Minibinder variants against a Pseudarcicella hirudinis sigma factor

A tryptophan, with valines and a phenylalanine for company, marks a helical site on the target, an ECF-subfamily RNA polymerase sigma-70 factor from Pseudarcicella hirudinis. All structures and binding outcomes here are computed rather than measured.

Target sequence: MFRAYTDSELIALVKSNEVKAFDELYRRYFNKLYNHAYEKLHDRFMAQETVQDLFVEFWQKRHEIEISQSVPAYLFISIRNLAINQLKKQLAYQKHTEKFSLLKGDSTNETNEQIAINDLQESYHQALAHLPEKCREVFTLSRNGYSNVEIAEKLGISPKTVEQHITKALRIMRLLLKTHMNLLWLFLFVK

Starting 65-residue binder: MGGETPEEVQELLEENIGKAPFLAFTLLRILLRNVKELSPEVRERHFEFGRRYFPKEFEEWLRRQ

At the start, the binder's second helix lays L23, T26, L27 and I30 across target V19, F22, V56 and W59. Binder F22 rests against target D23 and Y26, while binder R29 pairs with target E49 and D53. Each variant is built on the running best, initially this design, and compared with it.

1. The sequence containing E48→S and E60→R is predicted to bind more tightly. Binder position 48 has no steady contact before or after, but R60 reaches target F45, which the glutamate did not. The pose shifts, and binder E57 leaves target R174 and W185 to sit near the like-charged target E49. The new packing may help, though neither swap is tested alone. Both are carried forward.

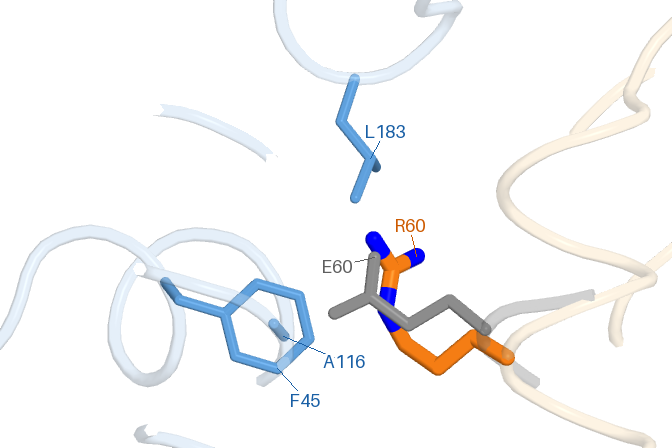
E60→R with the old binder overlaid on the new pose, showing the old side chain in gray, the new in orange, and target F45, A116 and L183 in blue. Dashes in these pictures mark polar contacts in a single prediction; the text goes by what most predictions agree on, which may be fewer bonds.

2. In the variant with P21→E, F22→N, L27→F and P55→Q, the predicted interaction is greatly weakened. No reliable pose emerges. In the running best, binder F22 lies against target D23, Y26 and R27, and binder L27 against target W59, while the prolines make little or no contact. Losing one ring and crowding the tryptophan with another are possible causes.

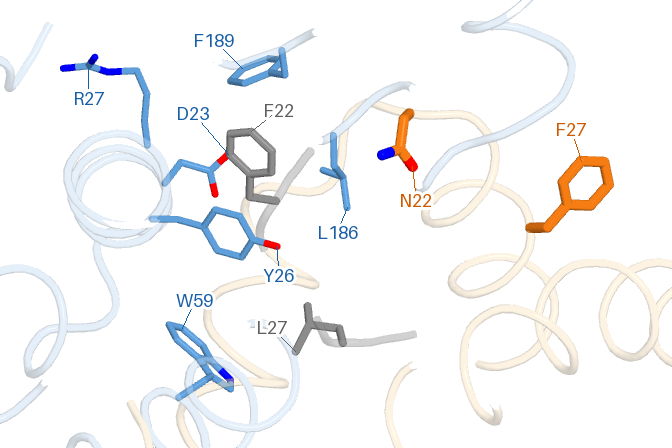
F22→N and L27→F overlaid on the earlier pose, near target D23, Y26, R27 and W59.

3. The variant with A20→I, F22→I, E57→V and R63→K is judged far worse in predicted binding. It cannot be placed with confidence. Branched isoleucines may fit poorly where binder A20 meets target V19 and binder F22 meets target Y26. Binder R63 only grazes target I115, and removing the negative charge near target E49 does not rescue the combination.

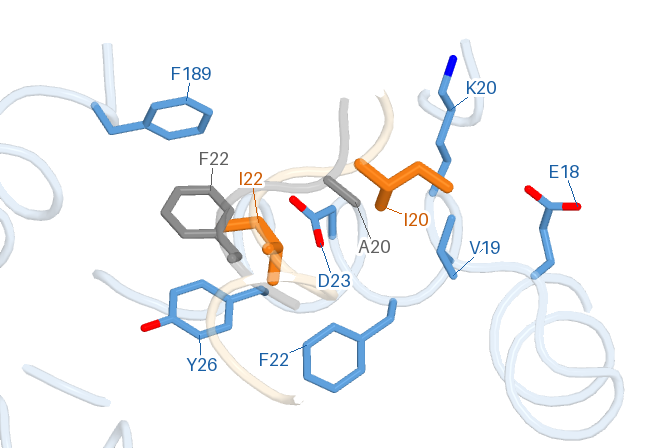
F22→I and A20→I overlaid on the earlier pose, near target V19, D23 and Y26.

4. With T26→V, R29→K and R52→K, the binder's modelled hold tightens. Valine replaces threonine's hydroxyl with a methyl, keeping target F22 and V56 and adding F55, which plausibly suits this nonpolar patch. Binder K29 retains the salt bridge to target E49 and the hydrogen bond to Q52 but gives up D53. Binder position 52 stays out of contact. All three swaps enter the running best together.

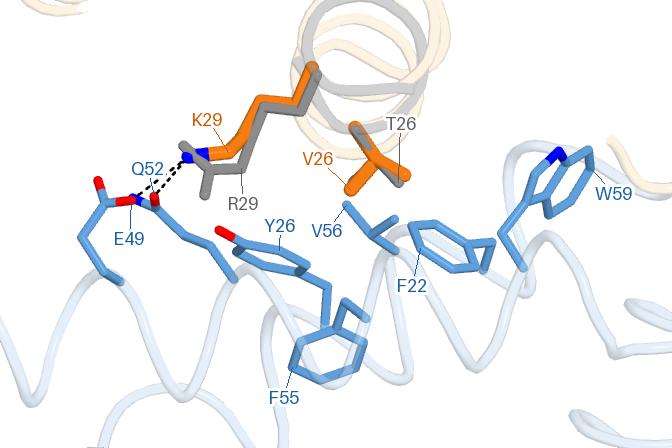
T26→V and R29→K among target F22, E49, Q52, F55 and V56.

5. In the prediction, combining F22→K, K29→R and R33→K appears to compromise binding severely. No dependable pose results. Arginine at binder position 29 was compatible with a pose earlier, and lysine at 33 preserves the charge that pairs with target D53. Suspicion therefore falls on trading binder F22, whose ring lies against target Y26, for a flexible charged chain.

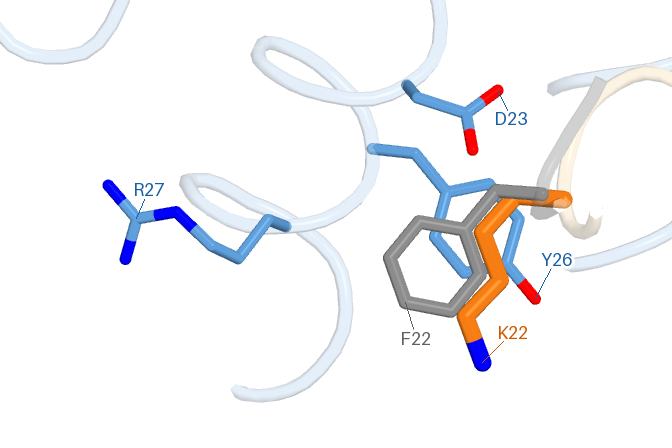
F22→K beside target D23, Y26 and R27.

6. The sequence containing P21→A and L23→I is expected to bind much more loosely. Its placement is uncertain. Binder P21 only brushes target D23, whereas L23 nestles against target V19, F22 and W59 and makes a backbone hydrogen bond to D23. Removing proline and moving leucine's branch point may disturb the start of the second helix, but the contacts do not settle the cause.

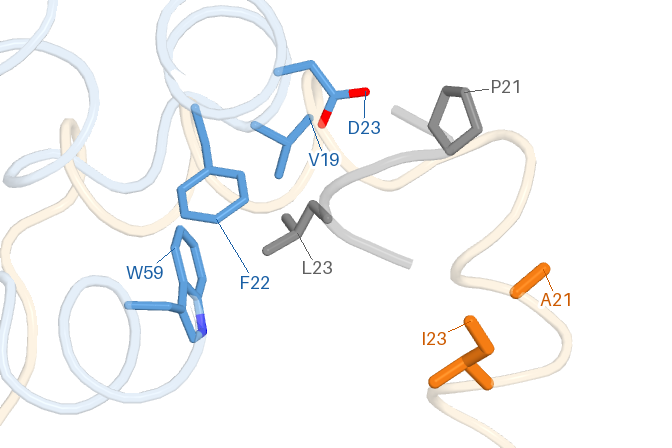
L23→I and P21→A overlaid on the earlier pose, near target V19, F22, D23 and W59.

7. In the variant with N16→R, A20→M, F22→Y and L23→E, the computed interaction is sharply weakened. There is no trustworthy pose to inspect. Glutamate would put a charge in the hydrophobic seat of binder L23, close to acidic target D23, which is probably costly. The other swaps enlarge residues already touching target V19 or Y26 and may contribute.

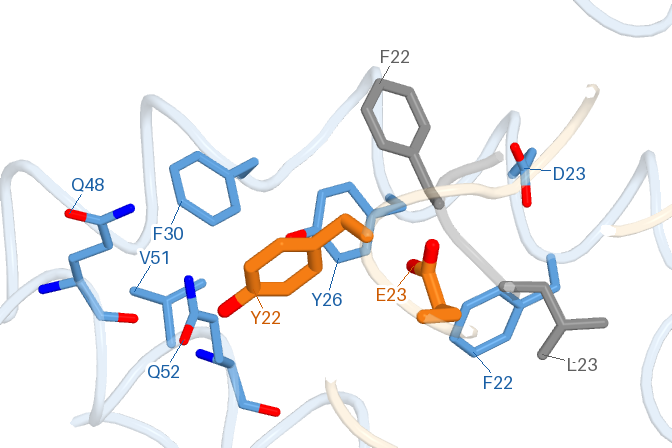
F22→Y and L23→E overlaid on the earlier pose, near target F22, D23, Y26 and Q52.

8. Against the running best, the variant with E4→D, F22→N, R33→N and R64→H has far worse predicted binding. Binder D4 keeps the salt bridge to target R62. N22 still meets target D23 and Y26, even adding a hydrogen bond to D23, but loses R27. N33 forfeits the salt bridge to target D53, and H64 drops a faint contact with target F45. The extra hydrogen bond apparently cannot offset the missing ring and charge pair.

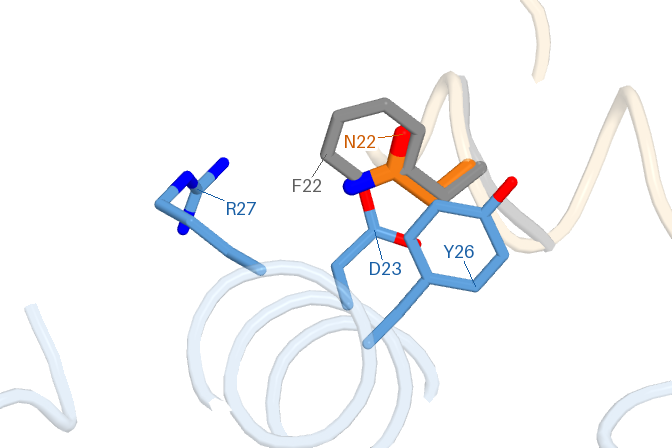
F22→N beside target D23, Y26 and R27.

9. With V9→I, N16→S, G18→K and E57→Y, the predicted hold tightens. Binder Y57 makes no steady contact, but the swap removes a negative charge near target E49, so relief of repulsion may help. Binder positions 9 and 18 remain out of contact, and S16 touches target V19 more lightly than asparagine did. The pose shifts, bringing binder L12 back against target W59. All four swaps are carried forward.

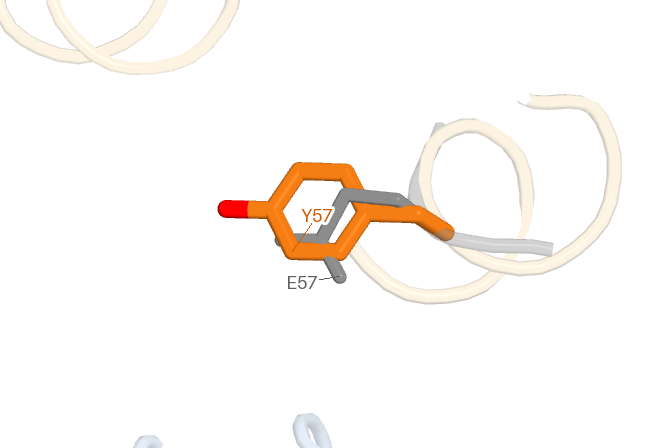
E57→Y with the old binder overlaid on the new pose and no target residue near enough to draw.

10. As modelled, pairing L12→M with F25→L appears to compromise binding. Binder M12 leans on target W59 as leucine did. Binder F25 sits against target Q52, whereas the smaller L25 only skims Q52 and L184. That thinner packing is a likely cause, although the methionine may share responsibility.

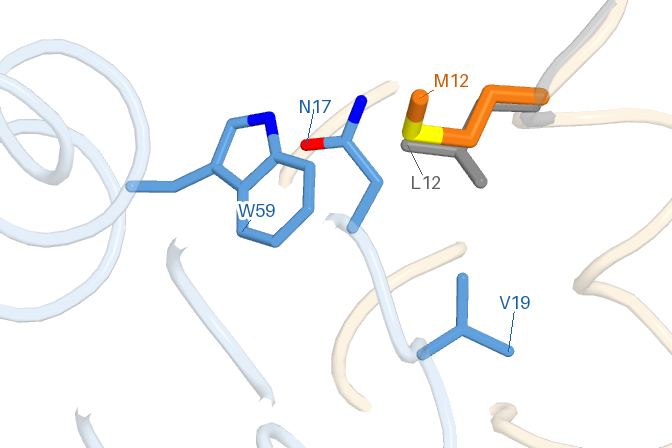
L12→M with the old binder overlaid on the new pose, near target N17, V19 and W59.

11. The sequence containing S16→F, K19→W and R33→N is predicted to bind far more loosely. No convincing pose is found. In the running best, S16 grazes target V19 and K19 lies along target V19 and K20, so two bulky rings may crowd this edge. Neutral asparagine also cannot replace the salt bridge from binder R33 to target D53.

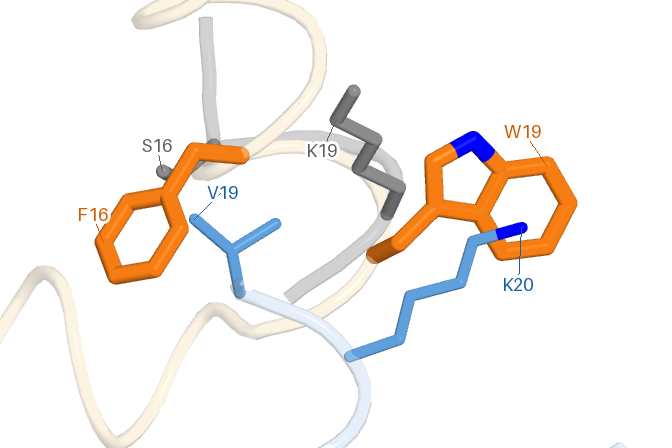
K19→W and S16→F overlaid on the earlier pose, near target V19 and K20.

12. In the variant with R60→E and R64→Q, the predicted interaction is roughly preserved. The pose shifts, but neither position in the binder's fourth helix has a steady contact before or after. R60 has by now lost its contact with target F45, which may explain why restoring glutamate matters little. The running best keeps both arginines.

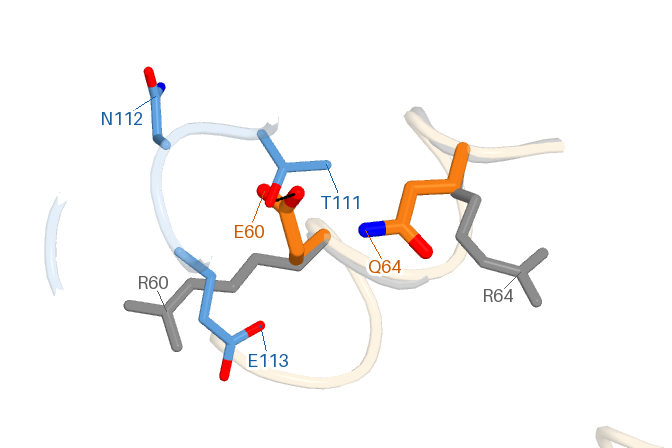
R60→E and R64→Q with the old binder overlaid on the new pose, near target T111, N112 and E113.

13. The variant with E4→L, A20→S and P21→Y is judged much worse in computed binding. Its pose is unresolved. Leucine cannot form the salt bridge that binder E4 makes with target R62. Serine adds polarity where A20 meets target V19 and D23, and tyrosine adds bulk where P21 brushes D23. Any of these could contribute.

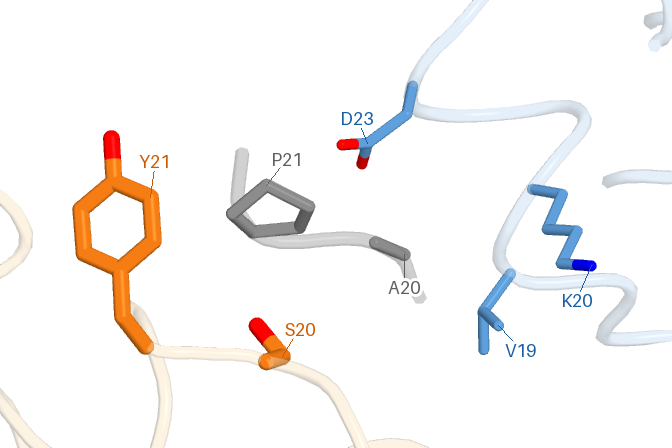
A20→S and P21→Y overlaid on the earlier pose, near target V19, K20 and D23.

14. With L23→I, K29→G and R60→W, the modelled hold loosens greatly. Binder I23 keeps leucine's partners, and W60 gains packing against target F45, M46 and E49. G29, however, loses the salt bridge to target E49 and the hydrogen bond to Q52, and glycine tends to destabilize helices. The shifted pose adds contacts with target Q52 and Y26 but separates binder L12 from target W59, and binder K19 and A20 from target V19. The losses seem to outweigh the gains.

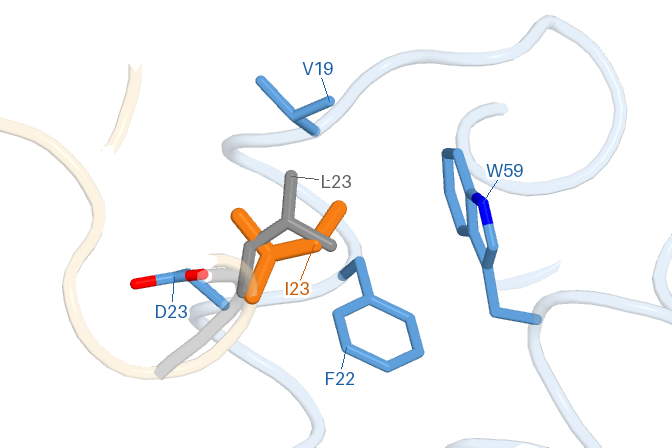
L23→I with the old binder overlaid on the new pose, near target V19, F22, D23 and W59.

15. By the computation, combining K19→E, L23→K and K29→R appears to compromise binding heavily. The binder takes a different pose. Its K23 abandons target V19, F22 and W59 and pairs with D23, E19 leaves target V19 and K20, and R29 pairs with target D53 instead of E49. These salt bridges seem a poor substitute for the lost hydrophobic packing.

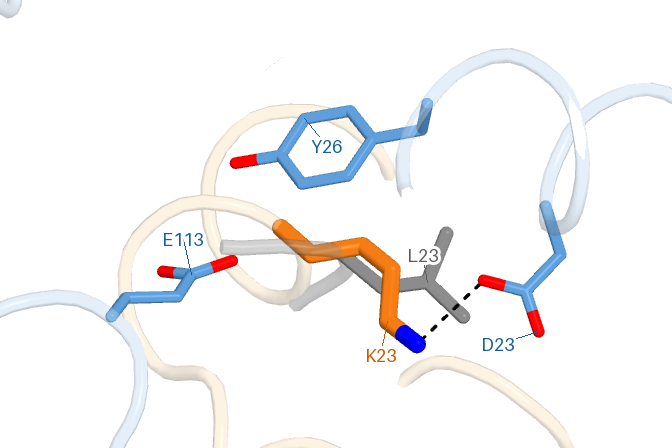
L23→K with the old binder overlaid on the new pose, near target D23, Y26 and E113.

The overall best is variant 9, which carries V9→I, N16→S, G18→K, T26→V, R29→K, E48→S, R52→K, E57→Y and E60→R. It is predicted to bind far better than the start, with a confidently modelled interface.

Final sequence: MGGETPEEIQELLEESIKKAPFLAFVLLKILLRNVKELSPEVRERHFSFGRKYFPKYFERWLRRQ

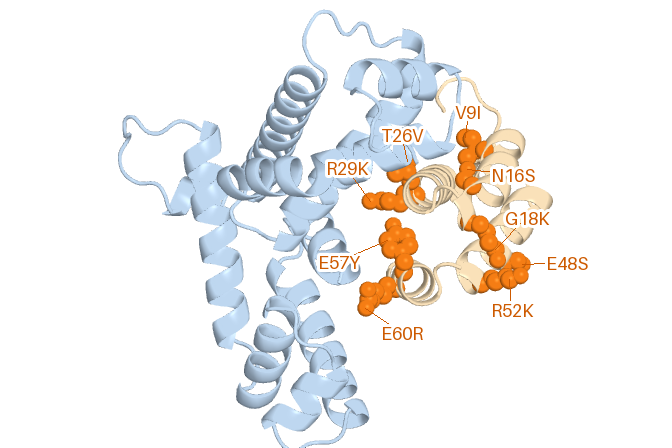
The final complex, with the target in pale blue, the binder in pale orange and side chains that differ from the start as orange spheres.

The predictions favor a nonpolar helical face over target V19, F22, F55, V56 and W59, supplied by binder L23, V26, L27 and I30, with L12 and a small A20 alongside. They also favor phenylalanine at binder positions 22 and 25, against target Y26 and Q52 respectively, and backbone hydrogen bonds from positions 22 and 23 to target D23. Complementary charges line the rim: binder K29 with target E49, R33 with target D53, and an acid at position 4 with target R62.

Because swaps always come in groups, these preferences are inferences. Still, every variant altering binder P21, F22 or L23 is predicted to fare far worse. The predictions also argue against charge in the hydrophobic patch, bulky additions beside target V19, loss of positive charge at binder positions 29 and 33, and an acid near target E49.